# An antibody Fv against a J domain-containing protein

The target is a J domain-containing protein from the TACK group.

Target sequence: MVVHMSIKPIVTREDSLKERALQILNLRYLIEQDIKAAYRRRILEYHPDKHPEDEGNPNKLEEYKNKMMAINEAHELLLDLLQNIKIDRSKYSLLENTGMVQSLLPQNVKPAPLEKTEMELWKERYRDMI

Starting heavy and light chains, each numbered sequentially: VH: EVQLVESGGGLVQPGGSLRLSCAASGFTISYYSMHWVRQAPGKGLEWVGWIEPKSGSTDYADSVKGRFTISADTSKNTAYLQMNSLRAEDTAVYYCARYYFPIDYWGQGTLVTVSS VL: DIQMTQSPSSLSASVGDRVTITCRASQDIRLRLAWYQQKPGKAPKLLIYSAEILKSGVPSRFSGSGSGTDFTLTISSLQPEDFATYYCQQNKNNILTFGQGTKVEIK

Every structure and binding outcome here comes from computational prediction, not measurement.

## The light chain around target Arg40 and Glu76

Step 1 combines light p.Glu52Asp and p.Ile53Val, and predicted target engagement falls far below that of the starting design. Asp52 turns a glancing contact into a salt bridge with target Arg40. However, the shorter Val53 loses target Ile43, and light Leu54 loses its backbone hydrogen bond to target Lys50. These losses may outweigh the new bridge. Neither change is kept.

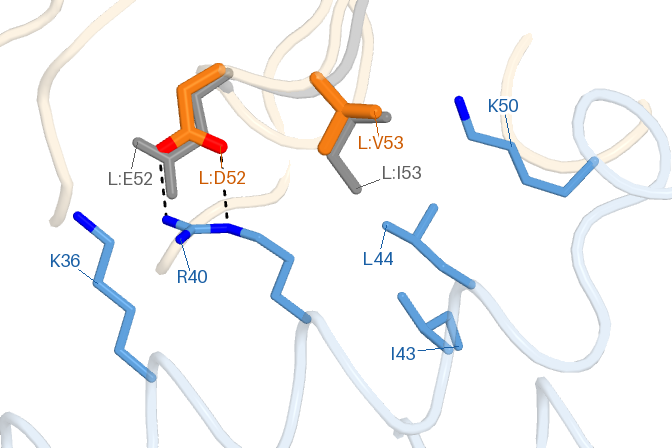
Light p.Glu52Asp and p.Ile53Val with target Lys36, Arg40, Ile43, Leu44 and Lys50; old side chains are gray, new ones orange and target residues blue. Each close-up shows one of several predicted models, with close polar atoms joined by dashes; only those that persist from model to model count as bonds in the text.

Following light p.Lys92Arg in step 2, predicted binding is enhanced. This CDR-L3 position keeps its salt bridge to target Glu76, and light Arg32 gains packing against target Tyr39. Arginine's broad guanidinium group may pair better with the carboxylate, despite lying near the like charge of target Lys91. This becomes the best design so far.

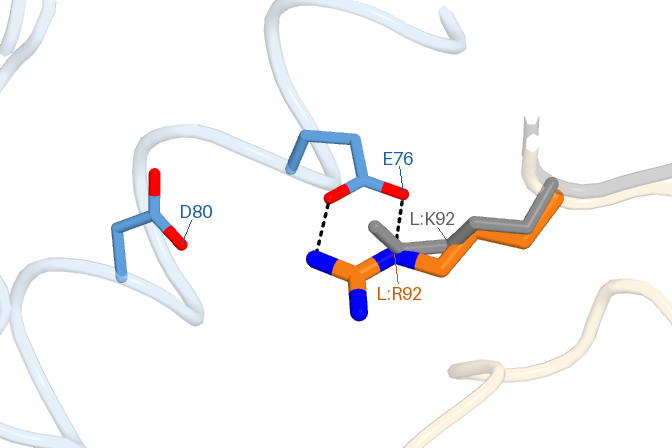
Light p.Lys92Arg with target Glu76 and Asp80.

If you make heavy p.Glu52Lys and light p.Arg32Lys, as in step 3, predicted binding goes down. The charge reversal in CDR-H2 removes a salt bridge to target Lys65. In CDR-L1, Lys32 still reaches target Glu76 and Asn72 but lacks arginine's hydrogen bonds to Tyr39 and His75. Either loss could matter, and both changes are dropped.

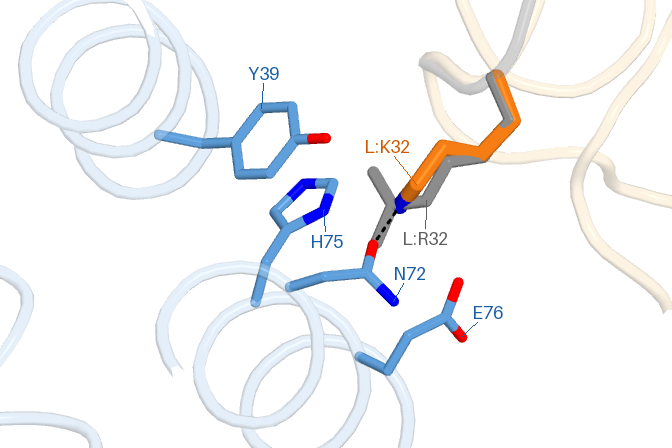
Light p.Arg32Lys with target Tyr39, Asn72, His75 and Glu76.

Swapping in light p.Arg30Ala, p.Tyr49Ser and p.Arg92His in step 4 leaves a far weaker predicted binder. The model cannot place it reliably, so only the old contacts offer clues. Arg30 pairs with target Glu76 and Asp80, Arg92 with Glu76, and framework Tyr49 rests against target His47 and Asp49. Removing so much positive charge along with an aromatic ring plausibly undoes the fit. The step 2 design stays.

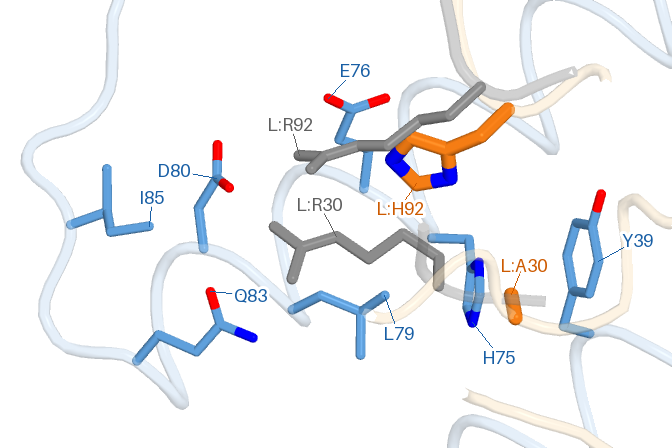
Light p.Arg30Ala and p.Arg92His with target residues including Glu76, Leu79, Asp80 and Gln83.

## The edges of CDR-H1 and CDR-L1

For the complex, heavy p.Thr28Asp in step 5 is predicted to be roughly affinity-neutral. Neither residue holds a steady contact with the target, which may explain the tolerance. Elsewhere, the heavy Lys54 salt bridge to target Glu62 and the light Arg32 packing on target Tyr39 disappear, apparently at little cost. The change is not kept.

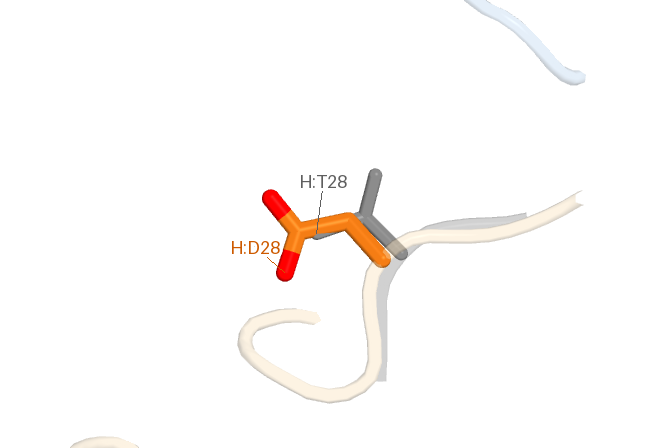
Heavy p.Thr28Asp, with no target residue close enough to draw.

With light p.Asp28Ser applied in step 6, binding is expected to be greatly reduced. Asp28 hydrogen-bonds to target Gln83, whereas the shorter, uncharged serine makes no lasting contact. The change stands alone, so the position clearly matters to the prediction, although the lost bond may not explain so large a drop. Asp28 stays.

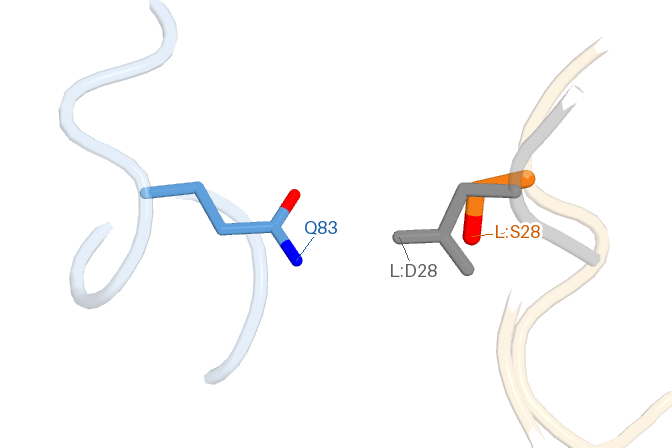
Light p.Asp28Ser with target Gln83.

## The heavy loops around target Lys65

Step 7 combines heavy p.Lys54Asp, heavy p.Tyr100Trp and light p.Tyr49Arg, and predicted engagement is far below that of the best design so far. No trustworthy pose emerges. Asp54 would put a negative charge where lysine pairs with target Glu62, tryptophan might crowd the space by target Pro48 and Lys65, and Arg49 removes the ring lying on target His47. These effects cannot be separated, and all are discarded.

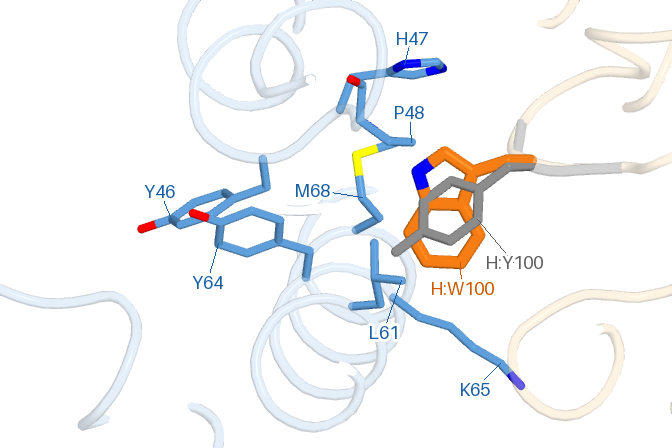
Heavy p.Tyr100Trp, laid onto the earlier design's pose, with target residues including His47, Pro48, Tyr64 and Lys65.

Following heavy p.Tyr100Phe and light p.Asn94Ser in step 8, predicted binding improves. Without the hydroxyl, CDR-H3 position 100 gives up hydrogen bonds to the backbone of target Leu61 and Lys65, but it keeps packing on Pro48 and Lys65 and adds Tyr64. This suggests a site suited to a nonpolar ring. Light position 94 has no steady contact either way, though an indirect contribution remains possible. Both changes carry forward.

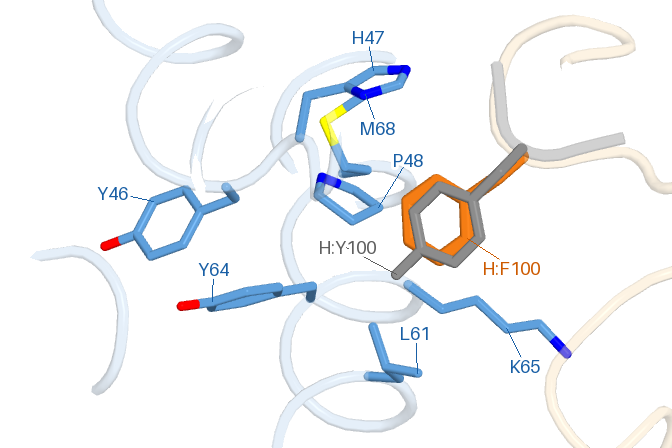
Heavy p.Tyr100Phe with target residues including His47, Pro48, Leu61, Tyr64 and Lys65.

If you make heavy p.Tyr31Asn, heavy p.Tyr32Met and light p.Leu31Val, as in step 9, predicted binding goes up. Asn31 leaves target Pro58, stays against Glu62 and gains a hydrogen bond from its own backbone to Lys65. Met32 keeps the packing on target Leu61. Val31 retains target Tyr39 but loses Lys36 and His75. Less bulk may let the loops settle better, although no single change can take the credit. All three join the best design so far.

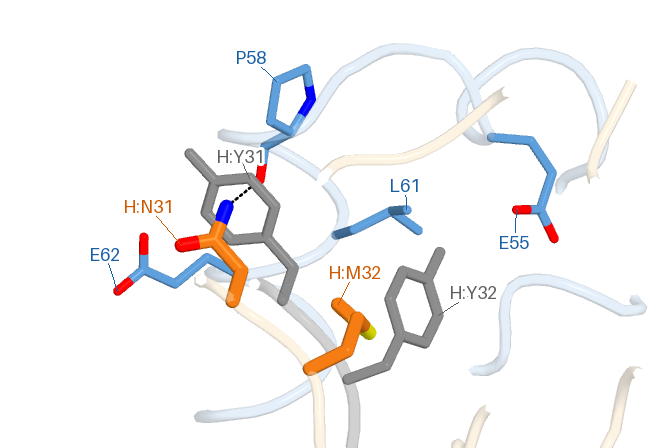
Heavy p.Tyr31Asn and p.Tyr32Met with target Glu55, Pro58, Leu61 and Glu62.

## The surfaces around target His47, Asp49 and Glu76

Swapping in light p.Ser56Thr and p.Arg92Val in step 10 gives a weaker predicted binder. Thr56 preserves serine's hydrogen bonds to target Asp49 and adds one to Lys50. Val92, short and uncharged, loses the salt bridge to target Glu76, and light Arg32 stops packing on that glutamate. Position 92 is the likelier cause, given its sensitivity in step 2. Neither change is kept.

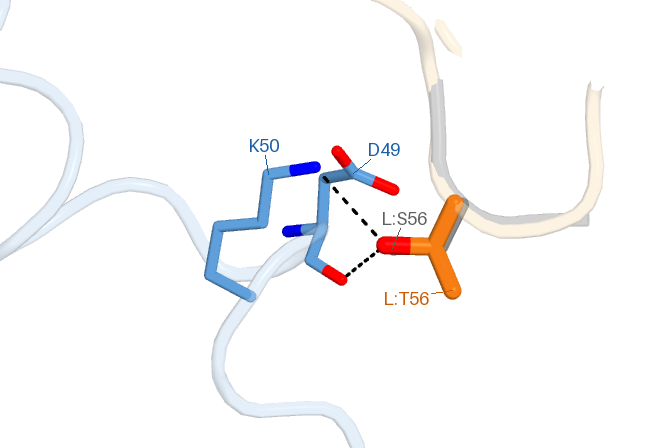
Light p.Ser56Thr with target Asp49 and Lys50.

In step 11, the pairing of light p.Arg32Glu and p.Ile53Tyr is predicted to reduce affinity sharply. The binder's placement is too uncertain to read new contacts. Glu32 would bring a like charge to target Glu76, arginine's former partner, and tyrosine may be too bulky where isoleucine fits against target Arg40, Ile43 and Leu44. Both are dropped.

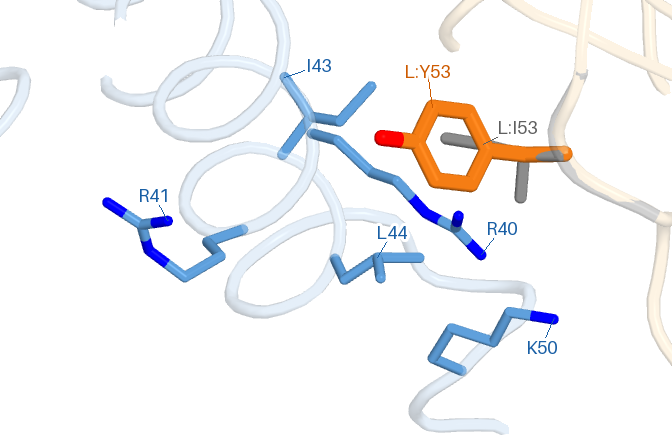
Light p.Ile53Tyr, laid onto the earlier design's pose, with target Arg40, Arg41, Ile43, Leu44 and Lys50.

With light p.Tyr49Ile and p.Glu52Asn applied in step 12, expected binding is much reduced. Ile49 still touches target His47 but has no hydroxyl to bond with Asp49. Asn52 gains a hydrogen bond and packing with target Arg40. Meanwhile, heavy Phe100 stops packing on His47, light Ile53 loses target Ile43, and light Arg32 loses its bond to target Tyr39, suggesting a wider shift. The step 9 design stays.

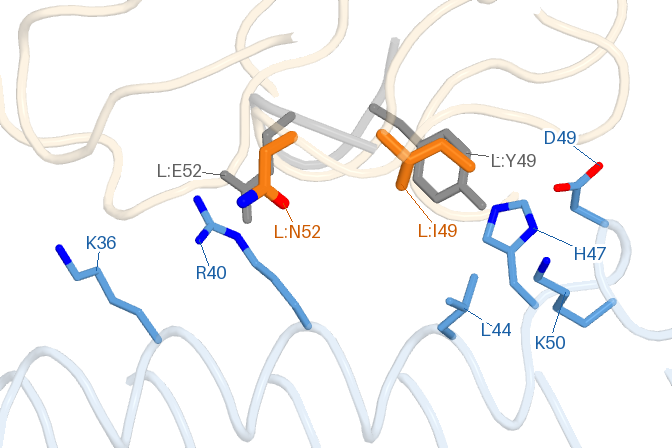
Light p.Tyr49Ile and p.Glu52Asn with target residues including Arg40, His47 and Asp49.

Step 13 combines heavy p.Phe100Thr with light p.Val31Glu and p.Arg32Thr, and predicted engagement is far lower than for the best design so far. Thr100 keeps the backbone bond to target His47 and packing on Pro48 but loses Tyr64, Lys65 and Met68. Thr32 forfeits all of arginine's steady contacts. Glu31 trades packing on target Tyr39 for a hydrogen bond to His75, probably too little compensation. None is kept.

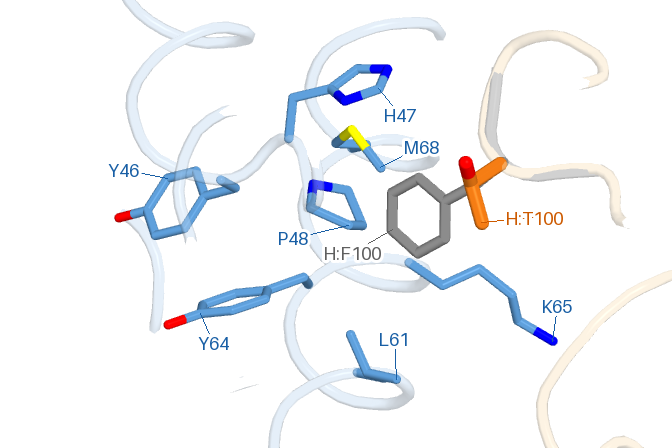
Heavy p.Phe100Thr with target residues including His47, Pro48, Tyr64, Lys65 and Met68.

Following heavy p.Thr28Asp, light p.Arg32Lys and light p.Tyr49Asn in step 14, predicted binding is greatly reduced. Heavy position 28 only brushes target Pro58, before and after. Lys32 keeps the salt bridge to target Glu76 and a bond to His75 but loses the bond to Tyr39. Asn49 merely grazes target His47 and loses Asp49. Since the heavy change is about neutral in step 5, the light changes are the likelier causes. All are discarded.

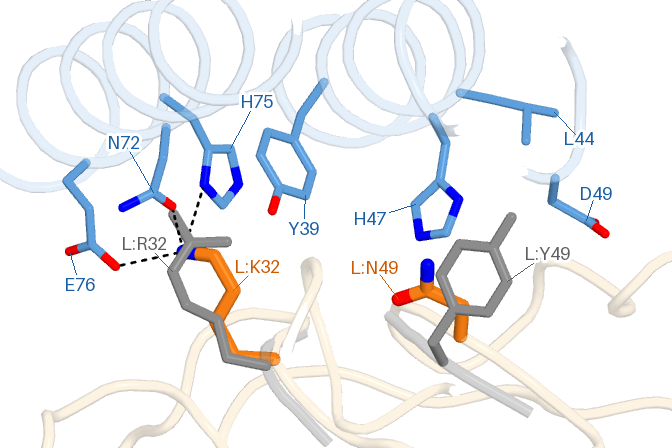
Light p.Arg32Lys and p.Tyr49Asn with target residues including Tyr39, His47, Asp49, His75 and Glu76.

## The whole interface

The best design overall comes from step 9 and is predicted to bind far better than the start, with a confidently modelled interface. It carries heavy p.Tyr31Asn, p.Tyr32Met and p.Tyr100Phe, and light p.Leu31Val, p.Lys92Arg and p.Asn94Ser.

Final sequences: VH: EVQLVESGGGLVQPGGSLRLSCAASGFTISNMSMHWVRQAPGKGLEWVGWIEPKSGSTDYADSVKGRFTISADTSKNTAYLQMNSLRAEDTAVYYCARYFFPIDYWGQGTLVTVSS VL: DIQMTQSPSSLSASVGDRVTITCRASQDIRVRLAWYQQKPGKAPKLLIYSAEILKSGVPSRFSGSGSGTDFTLTISSLQPEDFATYYCQQNRNSILTFGQGTKVEIK

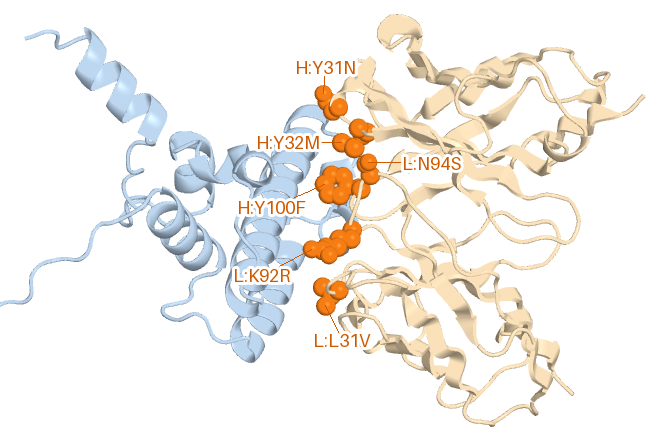
The final complex, with the target pale blue, the binder pale orange and side chains that differ from the start as orange spheres.

The predictions favor arginines at light 30, 32 and 92 around target Glu76, with light Asp28 bonding to target Gln83. They favor light Tyr49 against target His47 and Asp49, and light Ile53 against Ile43 and Leu44. On the heavy chain, they favor Phe100 beside the untested Phe101, packing around target Lys65 and Met68, with Glu52 and Lys54 complementing target Lys65 and Glu62. Smaller residues at heavy 31 and 32 and light 31 are favored as a group.

The predictions argue against shortening light Asp28, removing or reversing the interface charges, and replacing the rings at light 49 or heavy 100 with nonaromatic side chains. Apart from light 28 and 92, these preferences rest on combined changes and are less certain. In these models, a new polar contact with target Arg40, Lys50 or His75 does not make up for the losses that accompany it.